Reading an antibody interface on pyridoxamine 5'-phosphate oxidase

A lysine stood out on one strand of the target, its long, positively charged side chain lying among leucine, valine and tryptophan neighbours. Such a residue offers a binder both a charge to pair with and a hydrocarbon stem to lean on. This one belonged to pyridoxamine 5'-phosphate oxidase from Stappiaceae, and the binder was an antibody Fv made of VH and VL chains.

The target sequence, possibly a single domain of the enzyme: MGAKEVGLTLTQIEESVWETLHADVQRPGSSFRYLTLCSVDHRQTPKARIVVLRKVDPHKRTLEFHTDTRSPKWRELTGNPSAAVLGYCAETRLQFRFEGHVTLFEPSSDYALTVWSSLPLHTRGTYAGGPPGDELPEPHAPIEALQDQPEGQQGRDRFGIIVFSVTSLDWFKLSRESNVRAQFGYDDNGGLMSSSWVNP

The starting antibody: VH: EVKLVESGPELKKPGETVKISCKASGFSFTFSIINWVKQAPGKGLKWMGWILVDLDKPTYADDFKGRFAFSLETSASTAYLQINNLKNEDTATYFCARKLLGRVSSDYWGQGTTLTVSS VL: DIVMTQAPATLSVTPGDRVSLSCRASQSIGTLLYWYQQKSHESPRLLLKYASTLASGIPSRFSGSGSGSDFTLTINSVEPEDVGMYYCQNFYSSSTTFGGGTKLEIK

Here is the predicted structure of the unmutated complex.
Amino acid sequence: MGAKEVGLTLTQIEESVWETLHADVQRPGSSFRYLTLCSVDHRQTPKARIVVLRKVDPHKRTLEFHTDTRSPKWRELTGNPSAAVLGYCAETRLQFRFEGHVTLFEPSSDYALTVWSSLPLHTRGTYAGGPPGDELPEPHAPIEALQDQPEGQQGRDRFGIIVFSVTSLDWFKLSRESNVRAQFGYDDNGGLMSSSWVNP
Amino acid sequence: EVKLVESGPELKKPGETVKISCKASGFSFTFSIINWVKQAPGKGLKWMGWILVDLDKPTYADDFKGRFAFSLETSASTAYLQINNLKNEDTATYFCARKLLGRVSSDYWGQGTTLTVSS
Amino acid sequence: DIVMTQAPATLSVTPGDRVSLSCRASQSIGTLLYWYQQKSHESPRLLLKYASTLASGIPSRFSGSGSGSDFTLTINSVEPEDVGMYYCQNFYSSSTTFGGGTKLEIK
């Protein structure tokens, strides 16, 4: 029995990314539940912020995020649907870099209404306040009652869904000896089209 | 082809030390997580913790912080479980089990090492 | 730690029976649950991942359902080789725990 280690396959790596996302989306506090979403504004300025991963479709290769449609990221993605998503886990030293495009589901869409109805009340409450980014005279200033909606439904007209369709995945692993990097390409339906080892 | 081979049965007295080995073949040892699981006679499975091979970083379950140590000999694709100051309740079968980093679908187990601790 | 409770402790069946094994978590764990089979004098074998997805090489008579805190392993038509212990394990928290197991035996 030789001591030679059998190497990872590109198939094993690609599957491991989607399995990791599937697990982490369900674990509060996990590294890949909190992702950096990168967008471009109308002036071609890059923008980035942390978003919470809400759903993963490993067959369509999509990531789902929820947001307030009054936020800058919603306006940016409406004007330019090209996006990147970055995640990093310090415990395993894994980095996932996604490139792709978004599909936006407005609050009145059937999908957004369905998802809204399944949200906990405390989560719904995060959409009841003023527009994200508006100045306040002090922290937690009182919210003006600007809409007439039933209790538990306040903020629904602000609830948007971002579905990010992955076109490429860059997998990067920091290792004690040498770093390892792989890249994967996907078609419009999420089908794996290409996979390769690349220089780290 | 994936294989985890554990060391043979151990018979020990209270207060002694044991070191159980788990030799891996047929997969990427470096990009693996090795779990350790205890099964006392007639009892269920109890997760002891795991070691992230490429970082040589162990994580222990609360009940196994102290007398238990996970270690590696990466050049030999071997993981170790050491138990110090053995007690009668350490009598059990000890399994190693592998997961590739980031995967859950390729969970392979060693055959188990039976440890008997008696005076 | 999350406590995993399995019921019944023992299940005596006739070959061909459809059987269900229960696993309950002390808190919601989403679908982050594994099922294992351990035959006498063998190491455990992974049956189901994420509560409902068959592991590679596992016969289709095994299926799983549930999310949140209540989970079920179903064997559609029990075969004699299915005799053994069945364990659930959560992987929601860093301190993963097993249930106490259900023994499946033939009458």

Every structure and binding outcome here was computed, and none was measured. Residues are numbered sequentially along each chain, not by an antibody numbering scheme.

In the starting model, the lysine, target K173, formed a salt bridge with VH D54 and was flanked by VH F31 and L101. CDR-H1 ran along the target's N-terminal loop, while CDR-H3 met a helix, where VH R103 paired with target E15 and E19. VL covered the end of that helix and the loop beyond it. Each mutant was compared with the baseline, meaning the best design up to that point.

The first mutant combined VH F31M and VH L101E, and the predicted effect was strongly negative. F31 had rested against target L8, K173 and V180, and L101 against target T92, L94 and K173. The mutant could not be placed on the target with confidence. Glutamate might seem a natural partner for the lysine, but putting a charge beside L94 may have cost more than it returned. Since the mutations came together, neither could be blamed alone.

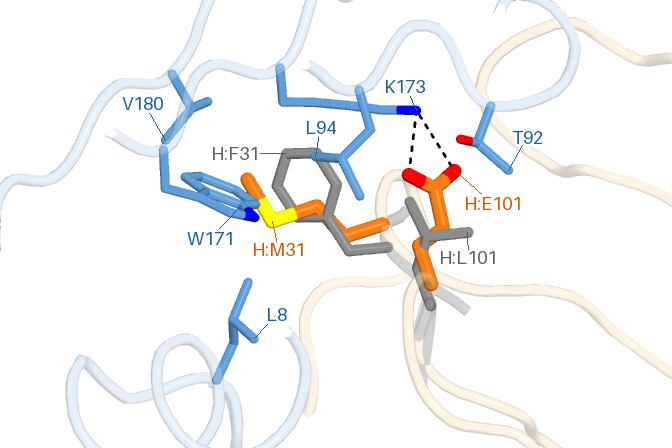
VH F31M and L101E beside target L8, T92, L94, W171, K173 and V180, with old side chains in gray, new ones in orange and target residues in blue. The close-ups each come from a single predicted structure, whose polar contacts are dashed; the text counts only contacts that most of the models share.

Pairing VH F29R with VL Y92L also had a large negative predicted effect. VH F29 had used its backbone to hydrogen bond with target E5, whereas the arginine formed a salt bridge with target E177. In VL, the leucine lay against target R27 instead of P28, giving up an aromatic ring against a proline, often a favorable match. VH F31 also picked up target W171. The new contacts evidently did not offset the losses, though which mutation mattered more remained open.

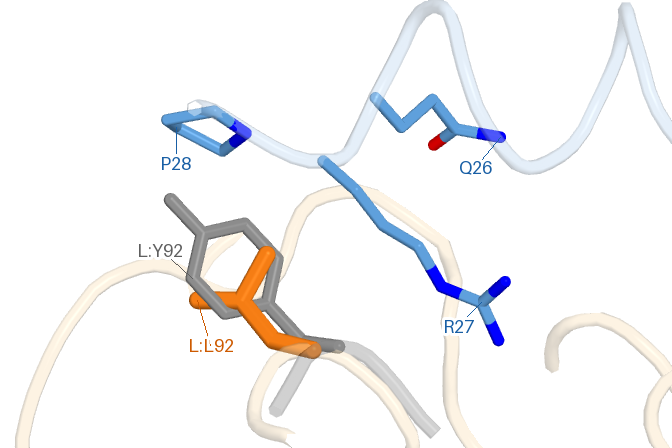
VL Y92L near target Q26, R27 and P28.

For VH L55Y, the prediction was sharply negative. The leucine in CDR-H2 had leaned on target R93, and with tyrosine the model found no reliable binding arrangement. A longer, rigid ring may not have fitted there, right next to the VH D54 salt bridge.

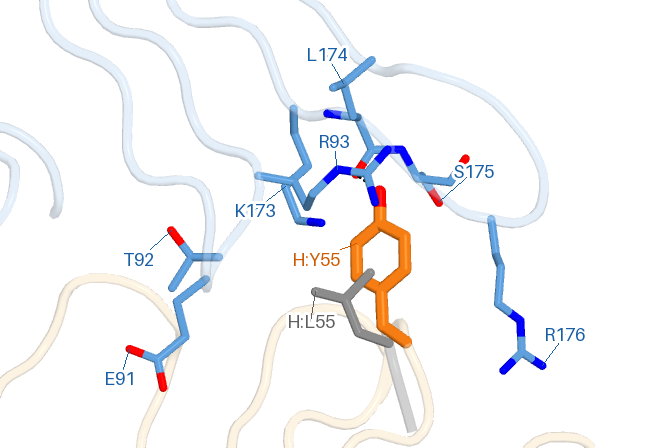
VH L55Y with target E91 to R93 and K173 to R176.

VH L101F left predicted binding essentially unchanged. The phenylalanine kept the contact with target K173 but let go of T92 and L94. VH L55 took over target T92, while VH V104 lost its backbone hydrogen bond to target E19. This CDR-H3 position seemed able to hold another hydrophobic residue without profiting from the extra size, and leucine stayed.

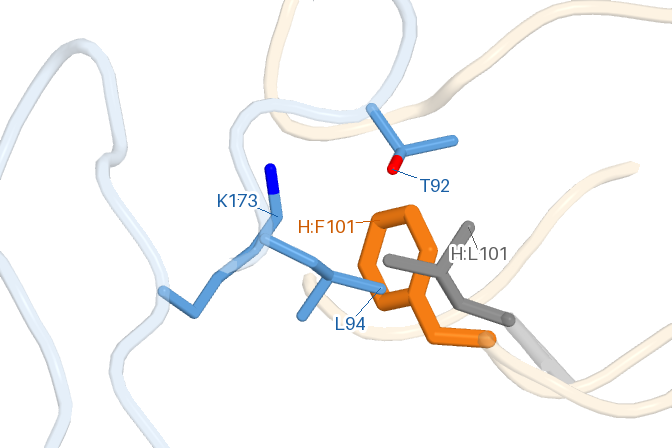
VH L101F beside target T92, L94 and K173.

With VL L32F, the predicted effect was heavily negative. The CDR-L1 leucine had nestled against target A23, Q26 and R27 at the end of the helix, and the mutant yielded no trustworthy complex. Both side chains are hydrophobic, so size or shape was the likelier problem.

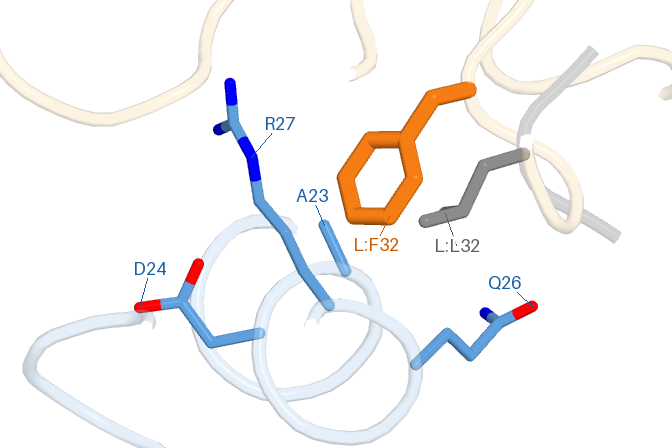
VL L32F with target A23, D24, Q26 and R27.

The predicted effect of VL F91N was neutral. This CDR-L3 residue hydrogen bonded to target R27 through its backbone, and asparagine did the same. Elsewhere, VH D54 came into contact with target S175. A backbone interaction can survive a very different side chain, which probably explained the tolerance. The baseline kept its phenylalanine.

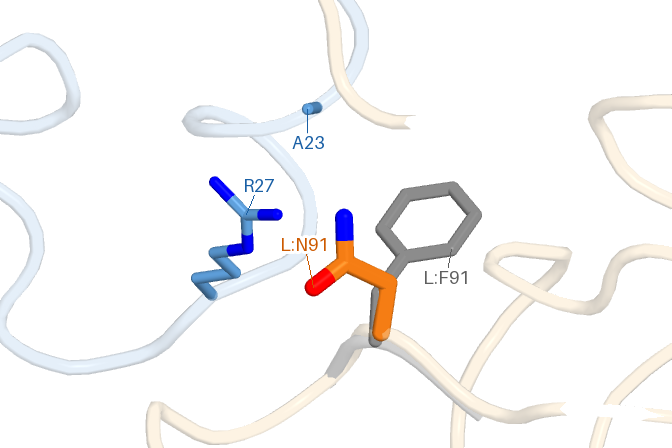
VL F91N near target A23 and R27.

VL T31V came out strongly negative in the prediction. The threonine had hydrogen bonded to target Q26 through both its backbone and its side chain, and the valine mutant had no dependable placement. Valine is nearly the same shape as threonine but has a methyl in place of the hydroxyl, so the missing polar group was the probable cause.

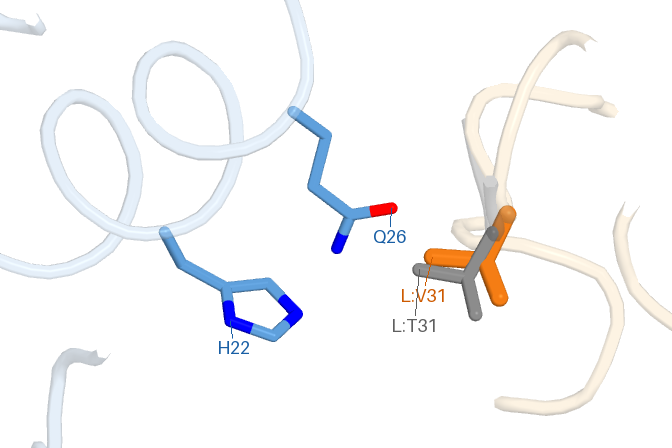
VL T31V beside target H22 and Q26.

VL Y50W had a positive predicted effect and became the baseline. The CDR-L2 tyrosine had hydrogen bonded to the backbone of target E19 and rested on H22. Tryptophan gave up that bond but spread across target E19, H22 and A23. On this face of the helix, a broad ring appeared to be worth more than the hydroxyl.

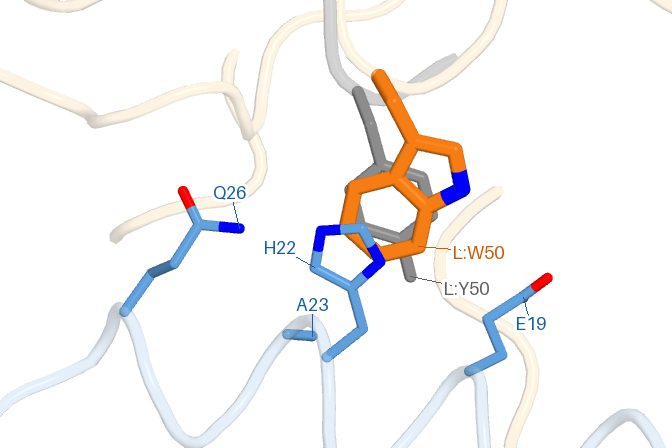
VL Y50W with target E19, H22, A23 and Q26.

On that new baseline, VH F31W made no appreciable difference to predicted binding. The tryptophan kept the phenylalanine's contacts with target L8, K173 and V180 and also reached W171. The patch apparently had room for a larger ring, but the added contact brought no clear benefit, and the mutation was not kept.

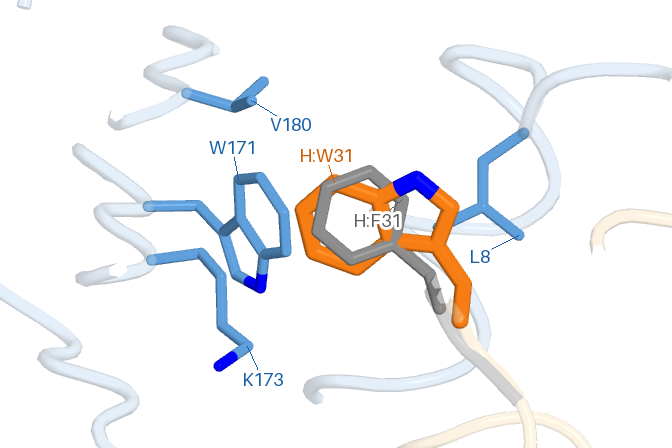
VH F31W among target L8, W171, K173 and V180.

Together, VH L100F and VL I29V gave a positive predicted effect, and both were carried forward. VH L100 had contacted only target Q12, while phenylalanine extended over L8, Q12, I13 and S16, spanning the N-terminal loop and the helix. VL position 29 only grazed target Q26 with either side chain. Other contacts appeared too: VH F31 met target W171, and VH T30 and D54 gained hydrogen bonds to target E5 and S175, respectively. Covering the hydrophobic L8 and I13 was the more obvious explanation, but neither mutation was tested alone.

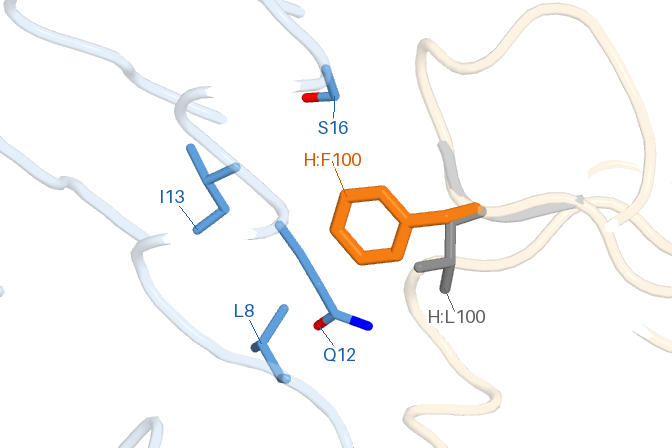
VH L100F with target L8, Q12, I13 and S16.

VH F31L was about neutral in the prediction. The phenylalanine had sat firmly against target L8, W171, K173 and V180, whereas leucine merely brushed T9, I13, W171 and W197. VH S28 lost its contacts with target V6 and L8, and VH T30 lost a hydrogen bond to target E5. In exchange, VH L101 and VL Y92 gained backbone hydrogen bonds to target S16 and R27, respectively. Those gains may have compensated for a looser CDR-H1. Phenylalanine remained in the baseline.

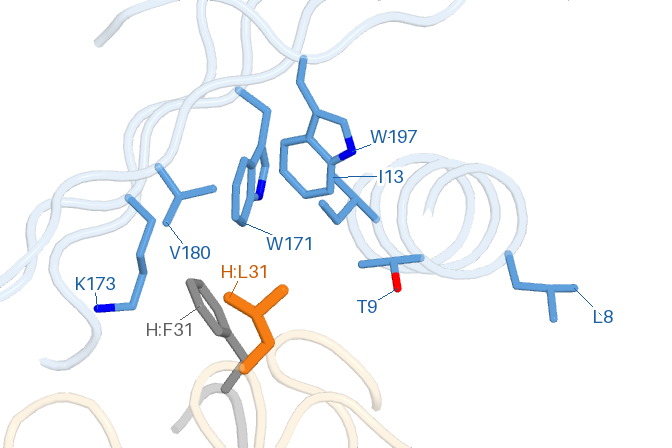
VH F31L with target L8, T9, I13, W171, K173, V180 and W197.

The predicted effect of VH S106P was positive, and it joined the baseline. Neither serine nor proline made lasting contact with the target, and the only gain was VH D54 settling against target K173. The contacts did not really explain the result. Proline restricts backbone motion and may have steadied CDR-H3, but that was conjecture.

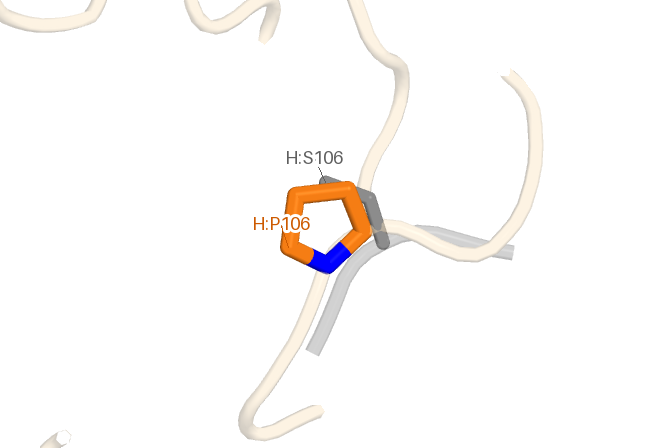
VH S106P, with no target residue near enough to be drawn.

VH S28T barely moved the prediction. The serine had hydrogen bonded to target E5 and touched L8, while threonine lay against M1. VH F31 and F100 both lost target L8, and VH T30 lost a hydrogen bond to target E5. Meanwhile, VH F31 found target T9 and W197, and VH L101 made a backbone hydrogen bond to target S16. The target's N-terminal loop seemed able to adopt another arrangement at little cost. Serine was retained.

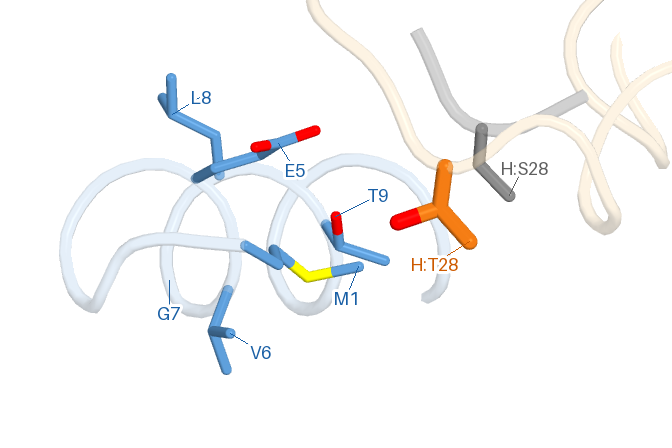
VH S28T beside target M1 and E5 to T9.

VL L32F, repeated on the current baseline, again had a strongly negative predicted effect. This time the phenylalanine could be placed, and it met the same target residues as leucine: A23, Q26 and R27. Its neighbours suffered, however. VL T31 lost its backbone hydrogen bond to target Q26, VL W50 lost target E19, and VL Y92 lost target P28. The ring may have wedged the surrounding loops away from the target, which would also fit its earlier result.

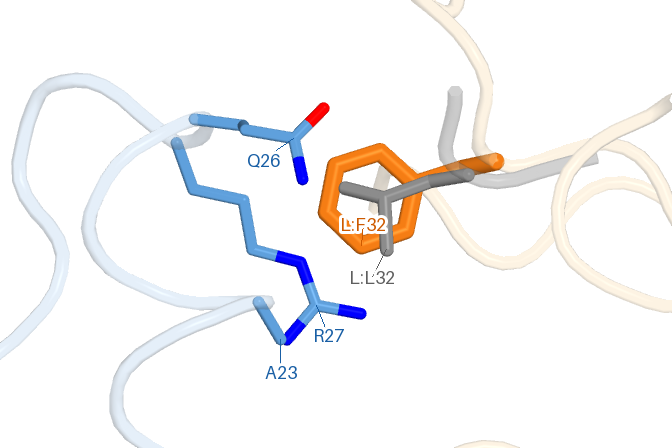
VL L32F against target A23, Q26 and R27.

The best design overall carried VH L100F and S106P with VL I29V and Y50W. It ranked far above the starting antibody in the predictions, and its interface was modelled with confidence.

Its sequence: VH: EVKLVESGPELKKPGETVKISCKASGFSFTFSIINWVKQAPGKGLKWMGWILVDLDKPTYADDFKGRFAFSLETSASTAYLQINNLKNEDTATYFCARKFLGRVSPDYWGQGTTLTVSS VL: DIVMTQAPATLSVTPGDRVSLSCRASQSVGTLLYWYQQKSHESPRLLLKWASTLASGIPSRFSGSGSGSDFTLTINSVEPEDVGMYYCQNFYSSSTTFGGGTKLEIK

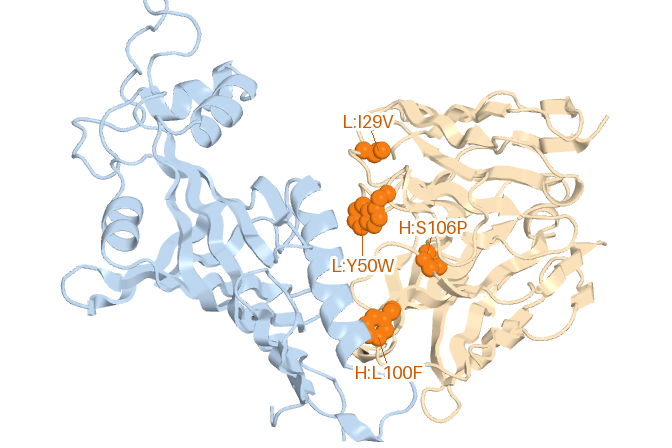
The final complex, with the target in pale blue, the antibody in pale orange and side chains that differ from the start as orange spheres.

For this target, the predictions favored broad aromatic cover on the helix: tryptophan at VL 50 over target E19, H22 and A23, and probably phenylalanine at VH 100 over target L8 and I13. They also favored proline at VH 106, away from the contact surface. Around target K173, the best model kept an aspartate at VH 54 and hydrophobic residues at VH 31 and 101, where exact size mattered little. VH R103 remained paired with target E15 and E19, although its importance was never tested.

The end of the helix looked more demanding, with the predictions favoring a hydroxyl at VL 31 for target Q26 and a compact leucine at VL 32. They argued against removing that hydroxyl or placing an aromatic ring at VL 32 or VH 55. Less certainly, since these came from paired mutations, they also argued against adding a charge at VH 29 or 101 and against giving up the VL Y92 ring over target P28.